# Minibinder mutants against a Paraburkholderia phosphatase

The target is the low molecular weight protein-tyrosine-phosphatase from Paraburkholderia.

Target sequence: MLETILVVCEANMCRSPMAEMIMASRLPGKTIMSAGIYARPGRPADRTTTQLMHERGYDLGAHVTTLLTLAHARTAHLILTMTLDQRSRIERAYPFTRGKVYRLGEHDDFDVADPYLQSRAVYEESLAQIEVGIDNWIPGIRKCG

Starting binder sequence: RKENYDEKVELFKSFAKRFLGLHEYYINKHKKAGKIDIKELKEDIKMLIINLILLIVFFLPKN

Backbone model:
């Protein structure tokens, strides 16, 4: 029933590529996609992000930044954003998404830190937050079949 | 963040509010259309069911 999950951040270079890869690993029967609200399409993931994920056993070498489109919003059964503001912006742009767009940190009322141009420690904080959010969402996603 | 009663109640209220808003949206959408597209109705019902299951799982004890 819940087959397609879209994870969204601002640029699709740091947070959503990490979330996409981890969710796909945890949910092998689902289609996991990522996009950025303000993405320059056709670019690789951020270099620090790629290195961090490689250290954790994930290969982001195939990642290509993607701009969020109406088609993405329509196709996804669940949309997970990194921040509350991003959730609100998607709802405003695509009102039909109000029942399927949530913050990744919704269960614990947190935003995922934006690591871009920050220290490696902030990248690791963002990854840890993403992992907590995914852990919280997995049971419900699996129950939906 | 910790699972405690008051925090779970507020999270439940937030999800319930979104579910009711979605329900109202779909009711109004089908009223405006003046006729029912069965394929579209099935997808809208599917989305409502997904939302209900997510709400229930959020607030059940972890096992």
């Amino acid at each position: 029933m819940l087959e397609t999950i879209l994870v969204v951040c601002e640029a699709n270079m740091c947070r959503s590529p990490m979330a996409e890869m981890i969710m796909a690993s945890r949910l092998p029967g689902k289609t996991i996609m990522s996009a950025g609200i303000y993405a320059r399409p056709g670019r690789p993931a951020d270099r620090t992000t790629t290195q961090l994920m490689h250290e954790r056993g994930y290969d982001l070498g195939a990642h290509v930044t993607t701009l969020l489109t109406l088609a993405h919003a329509r196709t996804a059964h669940l949309i997970l954003t990194m921040t509350l503001d991003q959730r609100s912006r998607i709802e405003r742009a695509y009102p039909f998404t109000r029942g399927k767009v949530y913050r990744l940190g919704e269960h614990d009322d947190f935003d995922v830190a934006d690591p871009y141009l920050q220290s490696r420690a902030v990248y690791e904080e963002s990854l840890a937050q993403i992992e907590v959010g995914i852990d919280n969402w997995i049971p419900g996603i699996r129950k939906c079949g | 963040r910790k699972e405690n009663y008051d925090e779970k109640v507020e999270l439940f209220k937030s999800f319930a509010k979104r579910f009711l808003g979605l329900h109202e949206y779909y009711i109004n959408k089908h009223k405006k259309a003046g006729k029912i597209d069965i394929k579209e109705l099935k997808e809208d019902i599917k989305m409502l069911i997904i939302n209900l299951i997510l709400l229930i799982v959020f607030f059940l004890p972890k096992n």

All structures and outcomes here are computed predictions, with no experimental confirmation.

## R18E+K62E

The starting binder is the first reference, the design to beat. Its R18, in helix 1, forms a salt bridge with target E91, hydrogen-bonds to the backbone of R98 and V101, and rests against Y102 and the like-charged R87. Its loop residue K62 grazes target N136. Does R18E+K62E damage the interface?

Yes, predicted binding suffers. The mutant has no reliable pose, but placing a negative charge beside target E91 is a plausible cause.

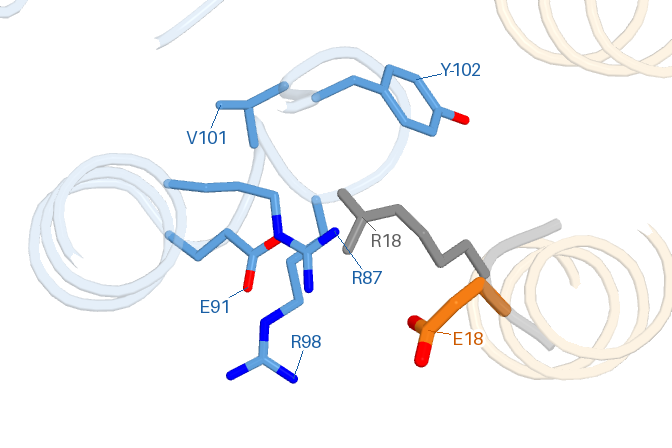
R18E laid onto the earlier pose, with the old side chain gray, the new one orange, and target R87, E91, R98, V101 and Y102 blue. Here and below, any dashes link polar atoms that lie close in one sampled model; the description keeps to bonds found in a majority of the models.

## R18Y+L54Q

Binder R18 pairs with target E91, while L54, in helix 2, lies against target W137, G140 and C144. How does R18Y+L54Q stack up against the reference?

It falls behind in predicted binding, and its placement is uncertain. Tyrosine cannot form the salt bridge, and glutamine brings a polar group to a largely nonpolar patch, so either could be responsible.

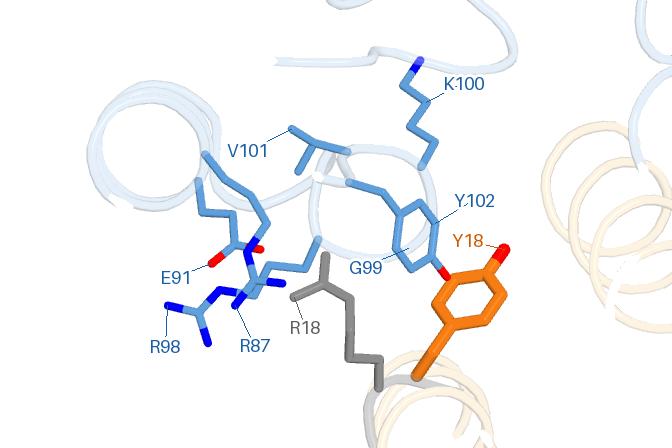
R18Y laid onto the earlier pose, near target R87, E91, R98 and Y102.

## R18E+I50V

Binder I50, in helix 2, contacts target M1, L2 and H77, and R18 bridges to target E91. What is the binding outcome of R18E+I50V?

A predicted reduction, with no dependable pose. Charge reversal is again a suspect, although the shorter valine may also cost some packing.

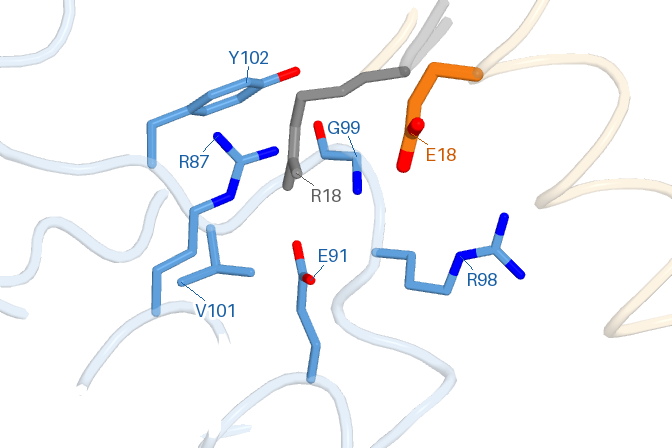
R18E with target R87, E91, R98 and Y102.

## L22S+L54I

Binder L22, in helix 1, rests on target G99, and L54 meets target W137, G140 and C144. Would L22S+L54I tighten or loosen the grip?

It is predicted to tighten it greatly, and this mutant becomes the reference. The binder shifts: I54 now nestles against target L2, L78, K100 and Y102, while S22 only brushes F96, R98 and G99. Binder I53 trades target C144 for M1, and V57 picks up C144. A smaller residue at 22 and a differently branched one at 54 may let the helices seat better, but their contributions cannot be separated.

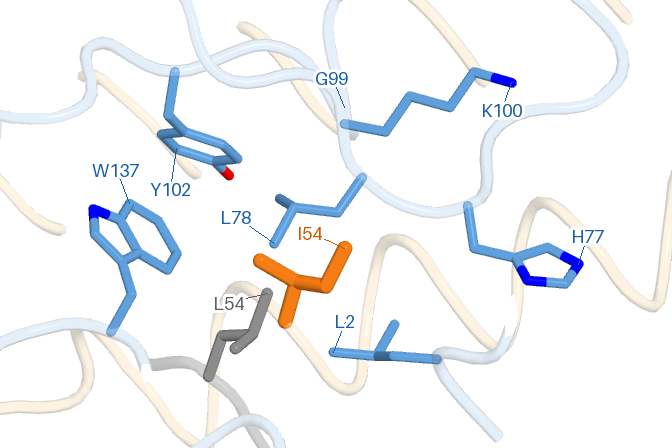
L54I among target L2, L78, K100, Y102 and W137.

## F15D+I50L

Binder F15, in helix 1, leans on target Y102 and E106, and I50 now touches target M1 and H77. Can I order F15D+I50L without worrying about losing binding?

No, predicted binding drops sharply. L50 adds target L2 and D15 gains a salt bridge with target R87, but D15 also sits near the negative E106, and binder I54 loses target L78. Repulsion from E106 may outweigh the gains.

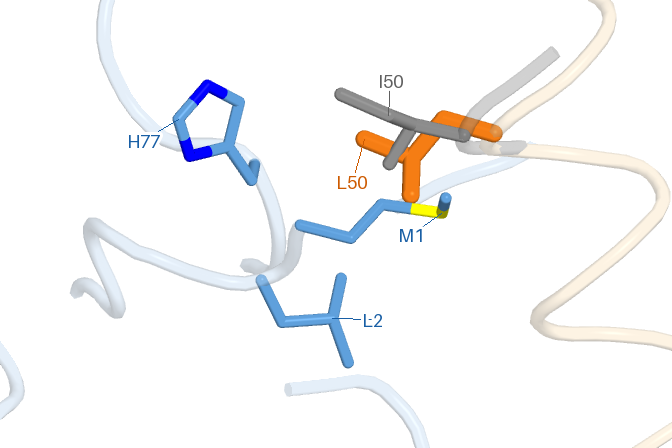
I50L beside target M1, L2 and H77.

## Y25H+F59M

Binder Y25, in helix 1, contacts target F96, while F59, in helix 2, fits against target Y102, E106 and W137. Does Y25H+F59M harm the interface?

Yes, modelled binding suffers badly, and no trustworthy pose emerges. Both mutations replace a large ring that meets aromatic target residues, so poorer packing at either site could explain it.

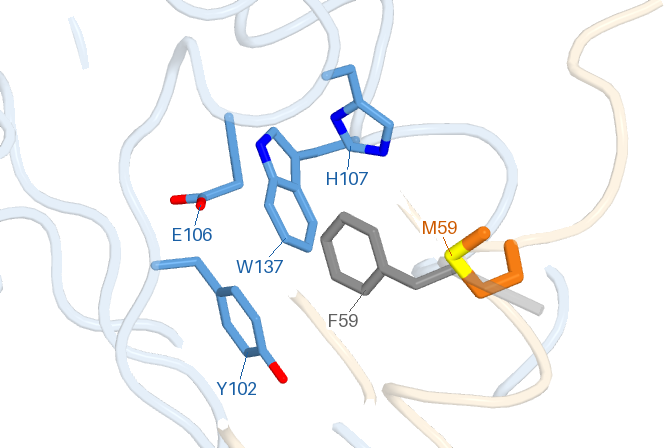
F59M with target Y102, E106, H107 and W137.

## E3L+F15S

The binder's loop residue E3 has no steady partner, and F15 lies against target Y102 and E106. How does E3L+F15S compare with the reference?

It comes out ahead in predicted binding and is carried forward. L3 reaches target H107, while S15 only skims Y102. Binder L11 and R18 gain contacts with target E106 and Y102 respectively, and F58 gains a backbone hydrogen bond to H107. Leucine may supply a nonpolar foothold, and serine may let its neighbours approach, though neither is tested alone.

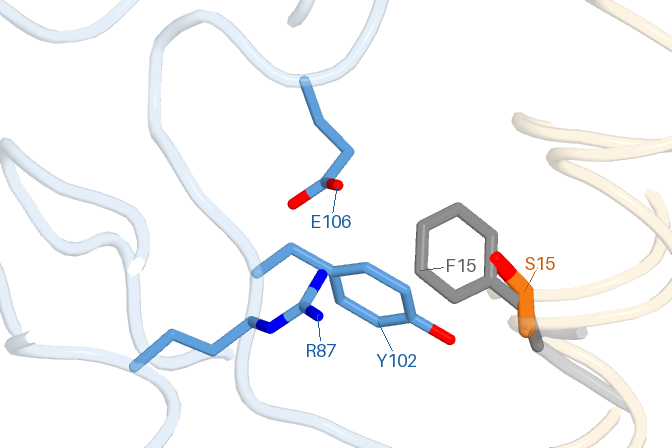
F15S near target R87, Y102 and E106.

## G21Q+Y26R

In binder helix 1, G21 scarcely reaches target R98, and Y26 rests against target F96. What does G21Q+Y26R do to binding?

It lowers it in the prediction. Q21 lies along target R98 and R26 hydrogen-bonds to the backbone of F96, while binder M47 loses target H77. The new contacts perhaps fail to repay the lost aromatic packing on F96.

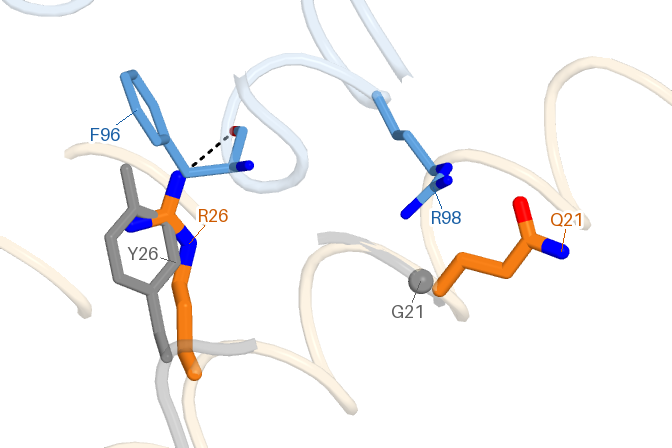
Y26R and G21Q with target F96 and R98.

## R18Y+V57L

Binder R18 bridges to target E91 and touches R87, R98 and Y102, while V57, in helix 2, sits on target G140 and C144. Would R18Y+V57L strengthen or weaken the hold?

It is expected to weaken it greatly. Y18 touches target R87 and E91 without a salt bridge, and L57 only grazes G140 and C144. Both the lost charge and a poorer fit at 57 may contribute.

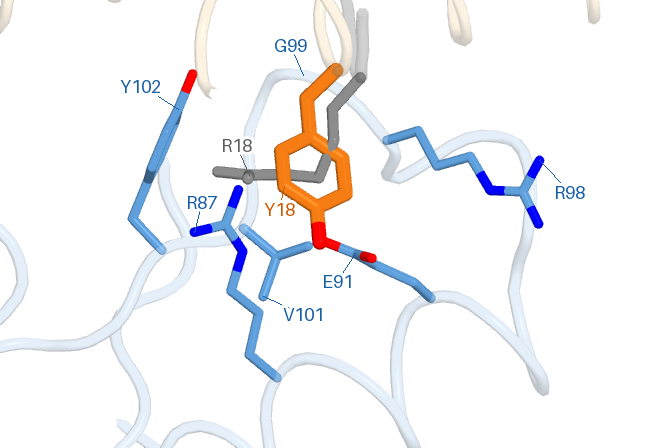
R18Y with target R87, E91, R98 and Y102.

## L3H

The binder's loop residue L3 rests on target H107. Is L3H safe to order without losing binding?

No, binding is predicted to drop. H3 finds no steady partner, and binder M47 loses target H77. This suggests that leucine's nonpolar contact is useful, since neither histidine nor the original glutamate holds on here.

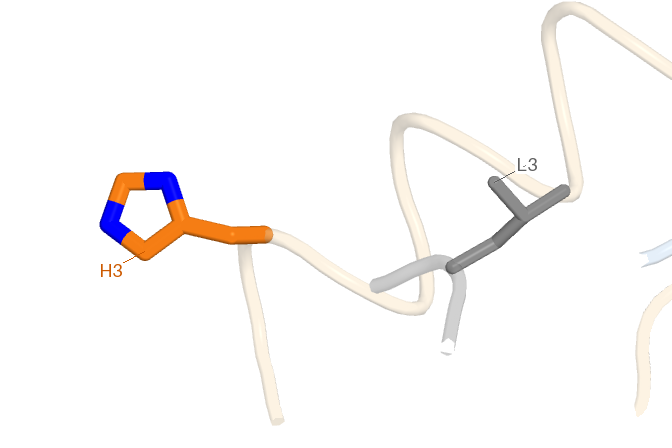
L3H with the old binder laid onto the new pose, and no target residue close enough to be drawn.

## S15D

Binder S15 makes only glancing contact with target Y102. Does S15D damage the interface?

Yes, predicted binding suffers severely. D15 presses against Y102 but lies close to target E106, and binder R18 swaps its packing on target R98 for a backbone hydrogen bond. Aspartate is harmful on its own here, which supports repulsion from E106 as a reason for the F15D+I50L result too.

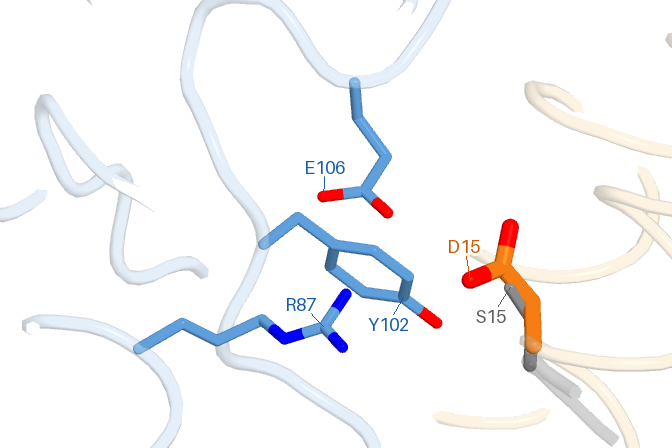
S15D near target R87, Y102 and E106.

## R18P

Binder R18 holds its salt bridge to target E91, alongside contacts with R87, R98 and Y102. Where does R18P stand against the reference?

Far behind it in computed binding. P18 keeps only the contact with target R98. Proline lacks arginine's reach and charge and may also strain helix 1, so the loss need not come from the salt bridge alone.

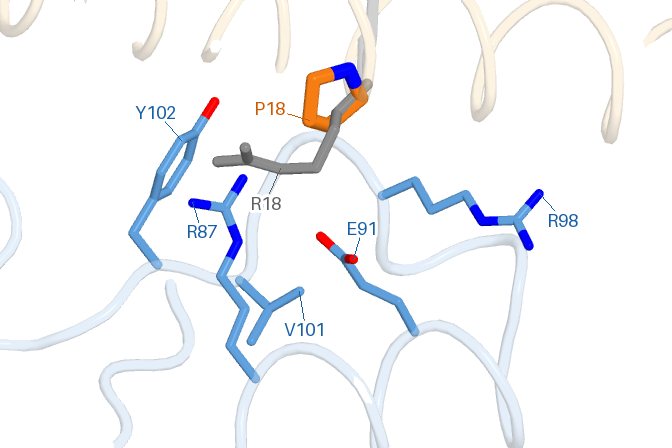
R18P with target R87, E91, R98, V101 and Y102.

## S15K+F59M

Binder S15 brushes target Y102, and F59 sits against target Y102, E106, H107 and W137. What is the binding outcome of S15K+F59M?

A large predicted reduction, with no reliable placement. Both mutants carrying F59M fare very poorly, hinting that the ring matters. Each has a second mutation, however, and here the long lysine could crowd its neighbours.

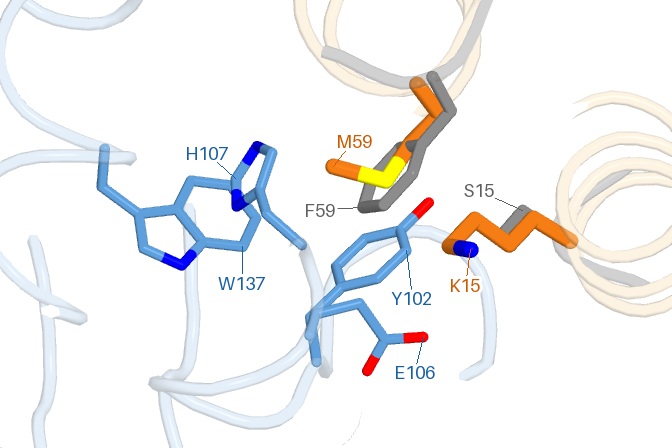
F59M and S15K with target Y102, E106, H107 and W137.

## N51M

Binder N51, in helix 2, touches target G99. Would N51M tighten or loosen the grip?

It tightens the modelled grip, and this mutant becomes the reference. M51 spans target G99 and K100. In helix 1, R18 gains a hydrogen bond to the backbone of target R98, and S22 gains bonds to the backbone of F96 and R98. The flexible, nonpolar methionine probably fits along the hydrocarbon part of K100, which may help helix 1 settle against the same loop.

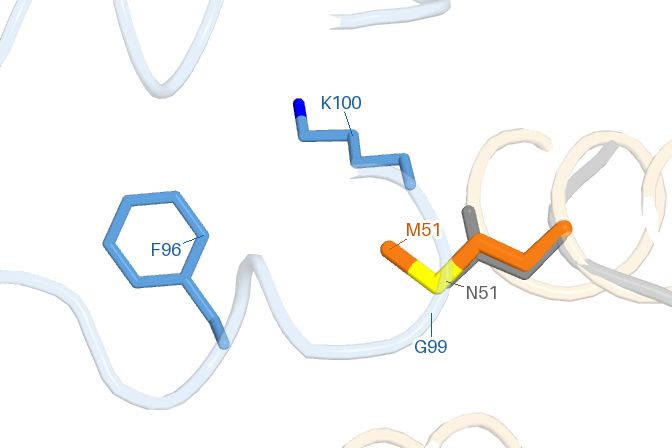
N51M beside target F96, G99 and K100.

## R1M+Y26F

Binder R1, in the opening loop, just reaches target D108, and Y26 lies against target F96. Can I order R1M+Y26F and expect to keep binding?

No, predicted binding falls steeply, and the pose is unresolved. The mutant gives up a positive charge near an acidic target loop, as well as the tyrosine hydroxyl, but the known contacts do not explain so large a loss.

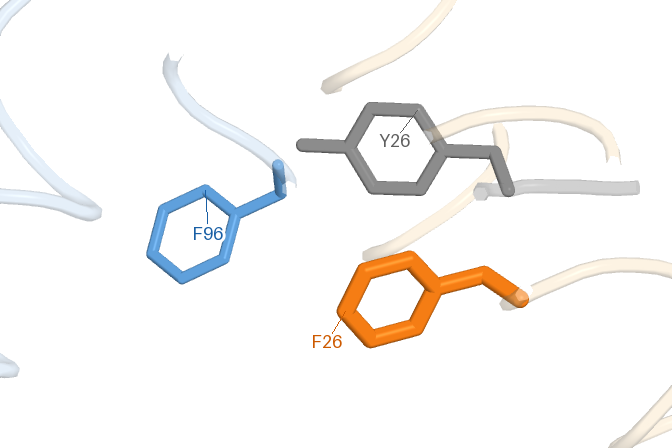
Y26F laid onto the earlier pose, beside target F96.

## S15N+Y26F

Binder S15 now rests on target Y102, and Y26 on target F96. Does S15N+Y26F hurt the interface?

No, predicted binding holds about level, and the reference stays unchanged. N15 and F26 keep the same partners, so a modest neutral residue at 15 and a phenyl ring at 26 appear acceptable together. This casts suspicion on R1M in the previous mutant, or on its pairing with Y26F.

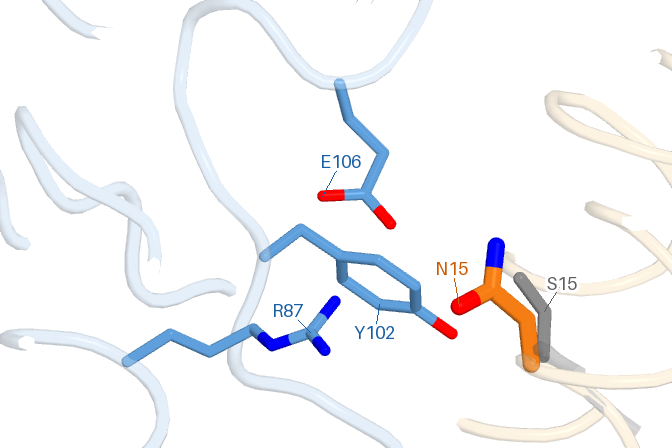
S15N near target R87, Y102 and E106.

## F19A

Binder F19, in helix 1, hardly touches target G99. How does F19A measure up to the reference?

It trails in predicted binding. A19 grazes target R98 and G99. Binder R1 gains a salt bridge with target D109, but R18 loses its hydrogen bond to the R98 backbone and I54 loses target L78. The phenylalanine may brace the binder so that other residues meet their partners.

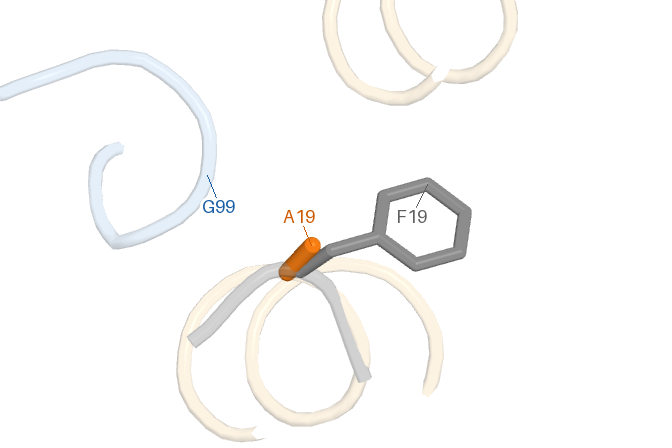
F19A beside target G99.

## Y26H

The ring of binder Y26 lies against target F96. What happens to binding with Y26H?

It is predicted to fall greatly, leaving no dependable pose. Histidine is smaller and more polar than tyrosine or phenylalanine, and probably covers F96 less well. The loss with G21Q+Y26R fits the same reading.

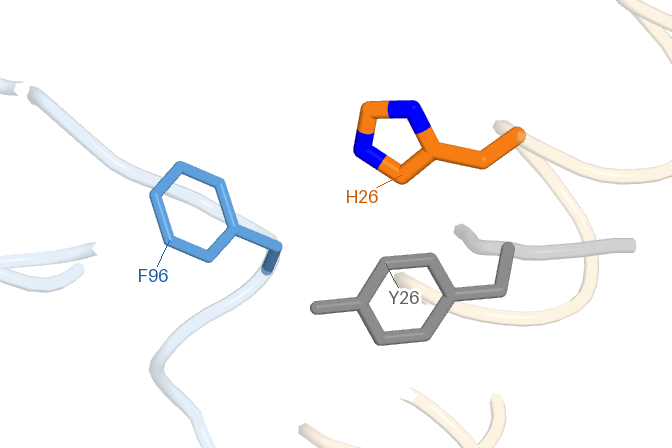
Y26H laid onto the earlier pose, beside target F96.

## E3L+F15S+L22S+N51M+L54I

Which design ranks best overall?

The one carrying L22S+L54I, E3L+F15S and N51M. Its predicted binding is far better than that of the start, and its interface is modelled with confidence.

Final binder sequence: RKLNYDEKVELFKSSAKRFLGSHEYYINKHKKAGKIDIKELKEDIKMLIIMLIILIVFFLPKN

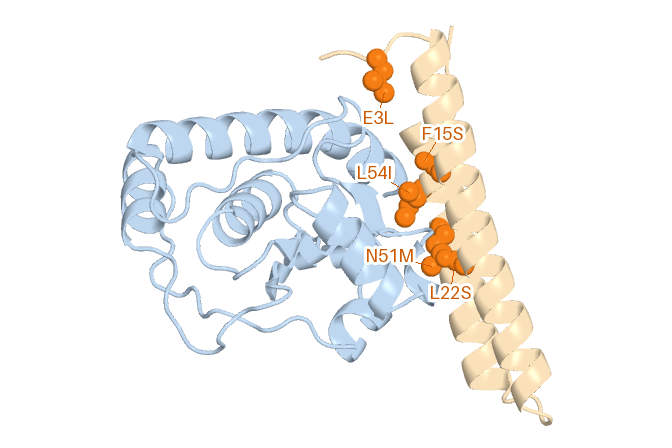
The whole final complex, with the target pale blue, the binder pale orange, and side chains that differ from the start as orange spheres.

## What does this target want from a binder?

On binder helix 1, the predictions favor arginine at 18, which reaches both target E91 and the backbone of R98 and V101. They favor large aromatic rings at 25 and 26 against target F96, with the clearer evidence at 26. Small neutral residues suit 15, beside target Y102, and 22, where serine hydrogen-bonds to the target backbone, although both serines arrive with a second mutation. F19 is worth keeping despite its slight direct contact.

On helix 2, the predictions favor a nonpolar face: methionine at 51 against target G99 and K100, isoleucine at 54 against L2, L78, K100 and Y102, and phenylalanines at 58 and 59 around W137, supported by binder I50 and V57. In the opening loop, they favor leucine at 3 against target H107.

They argue most directly against aspartate at 15, proline at 18, alanine at 19 and histidine at 3 or 26. Paired mutations also counsel caution with other replacements of R18 and with methionine at 1 or 59. A new salt bridge or hydrogen bond is no guarantee of better predicted binding when it comes with a nearby like charge or lost packing.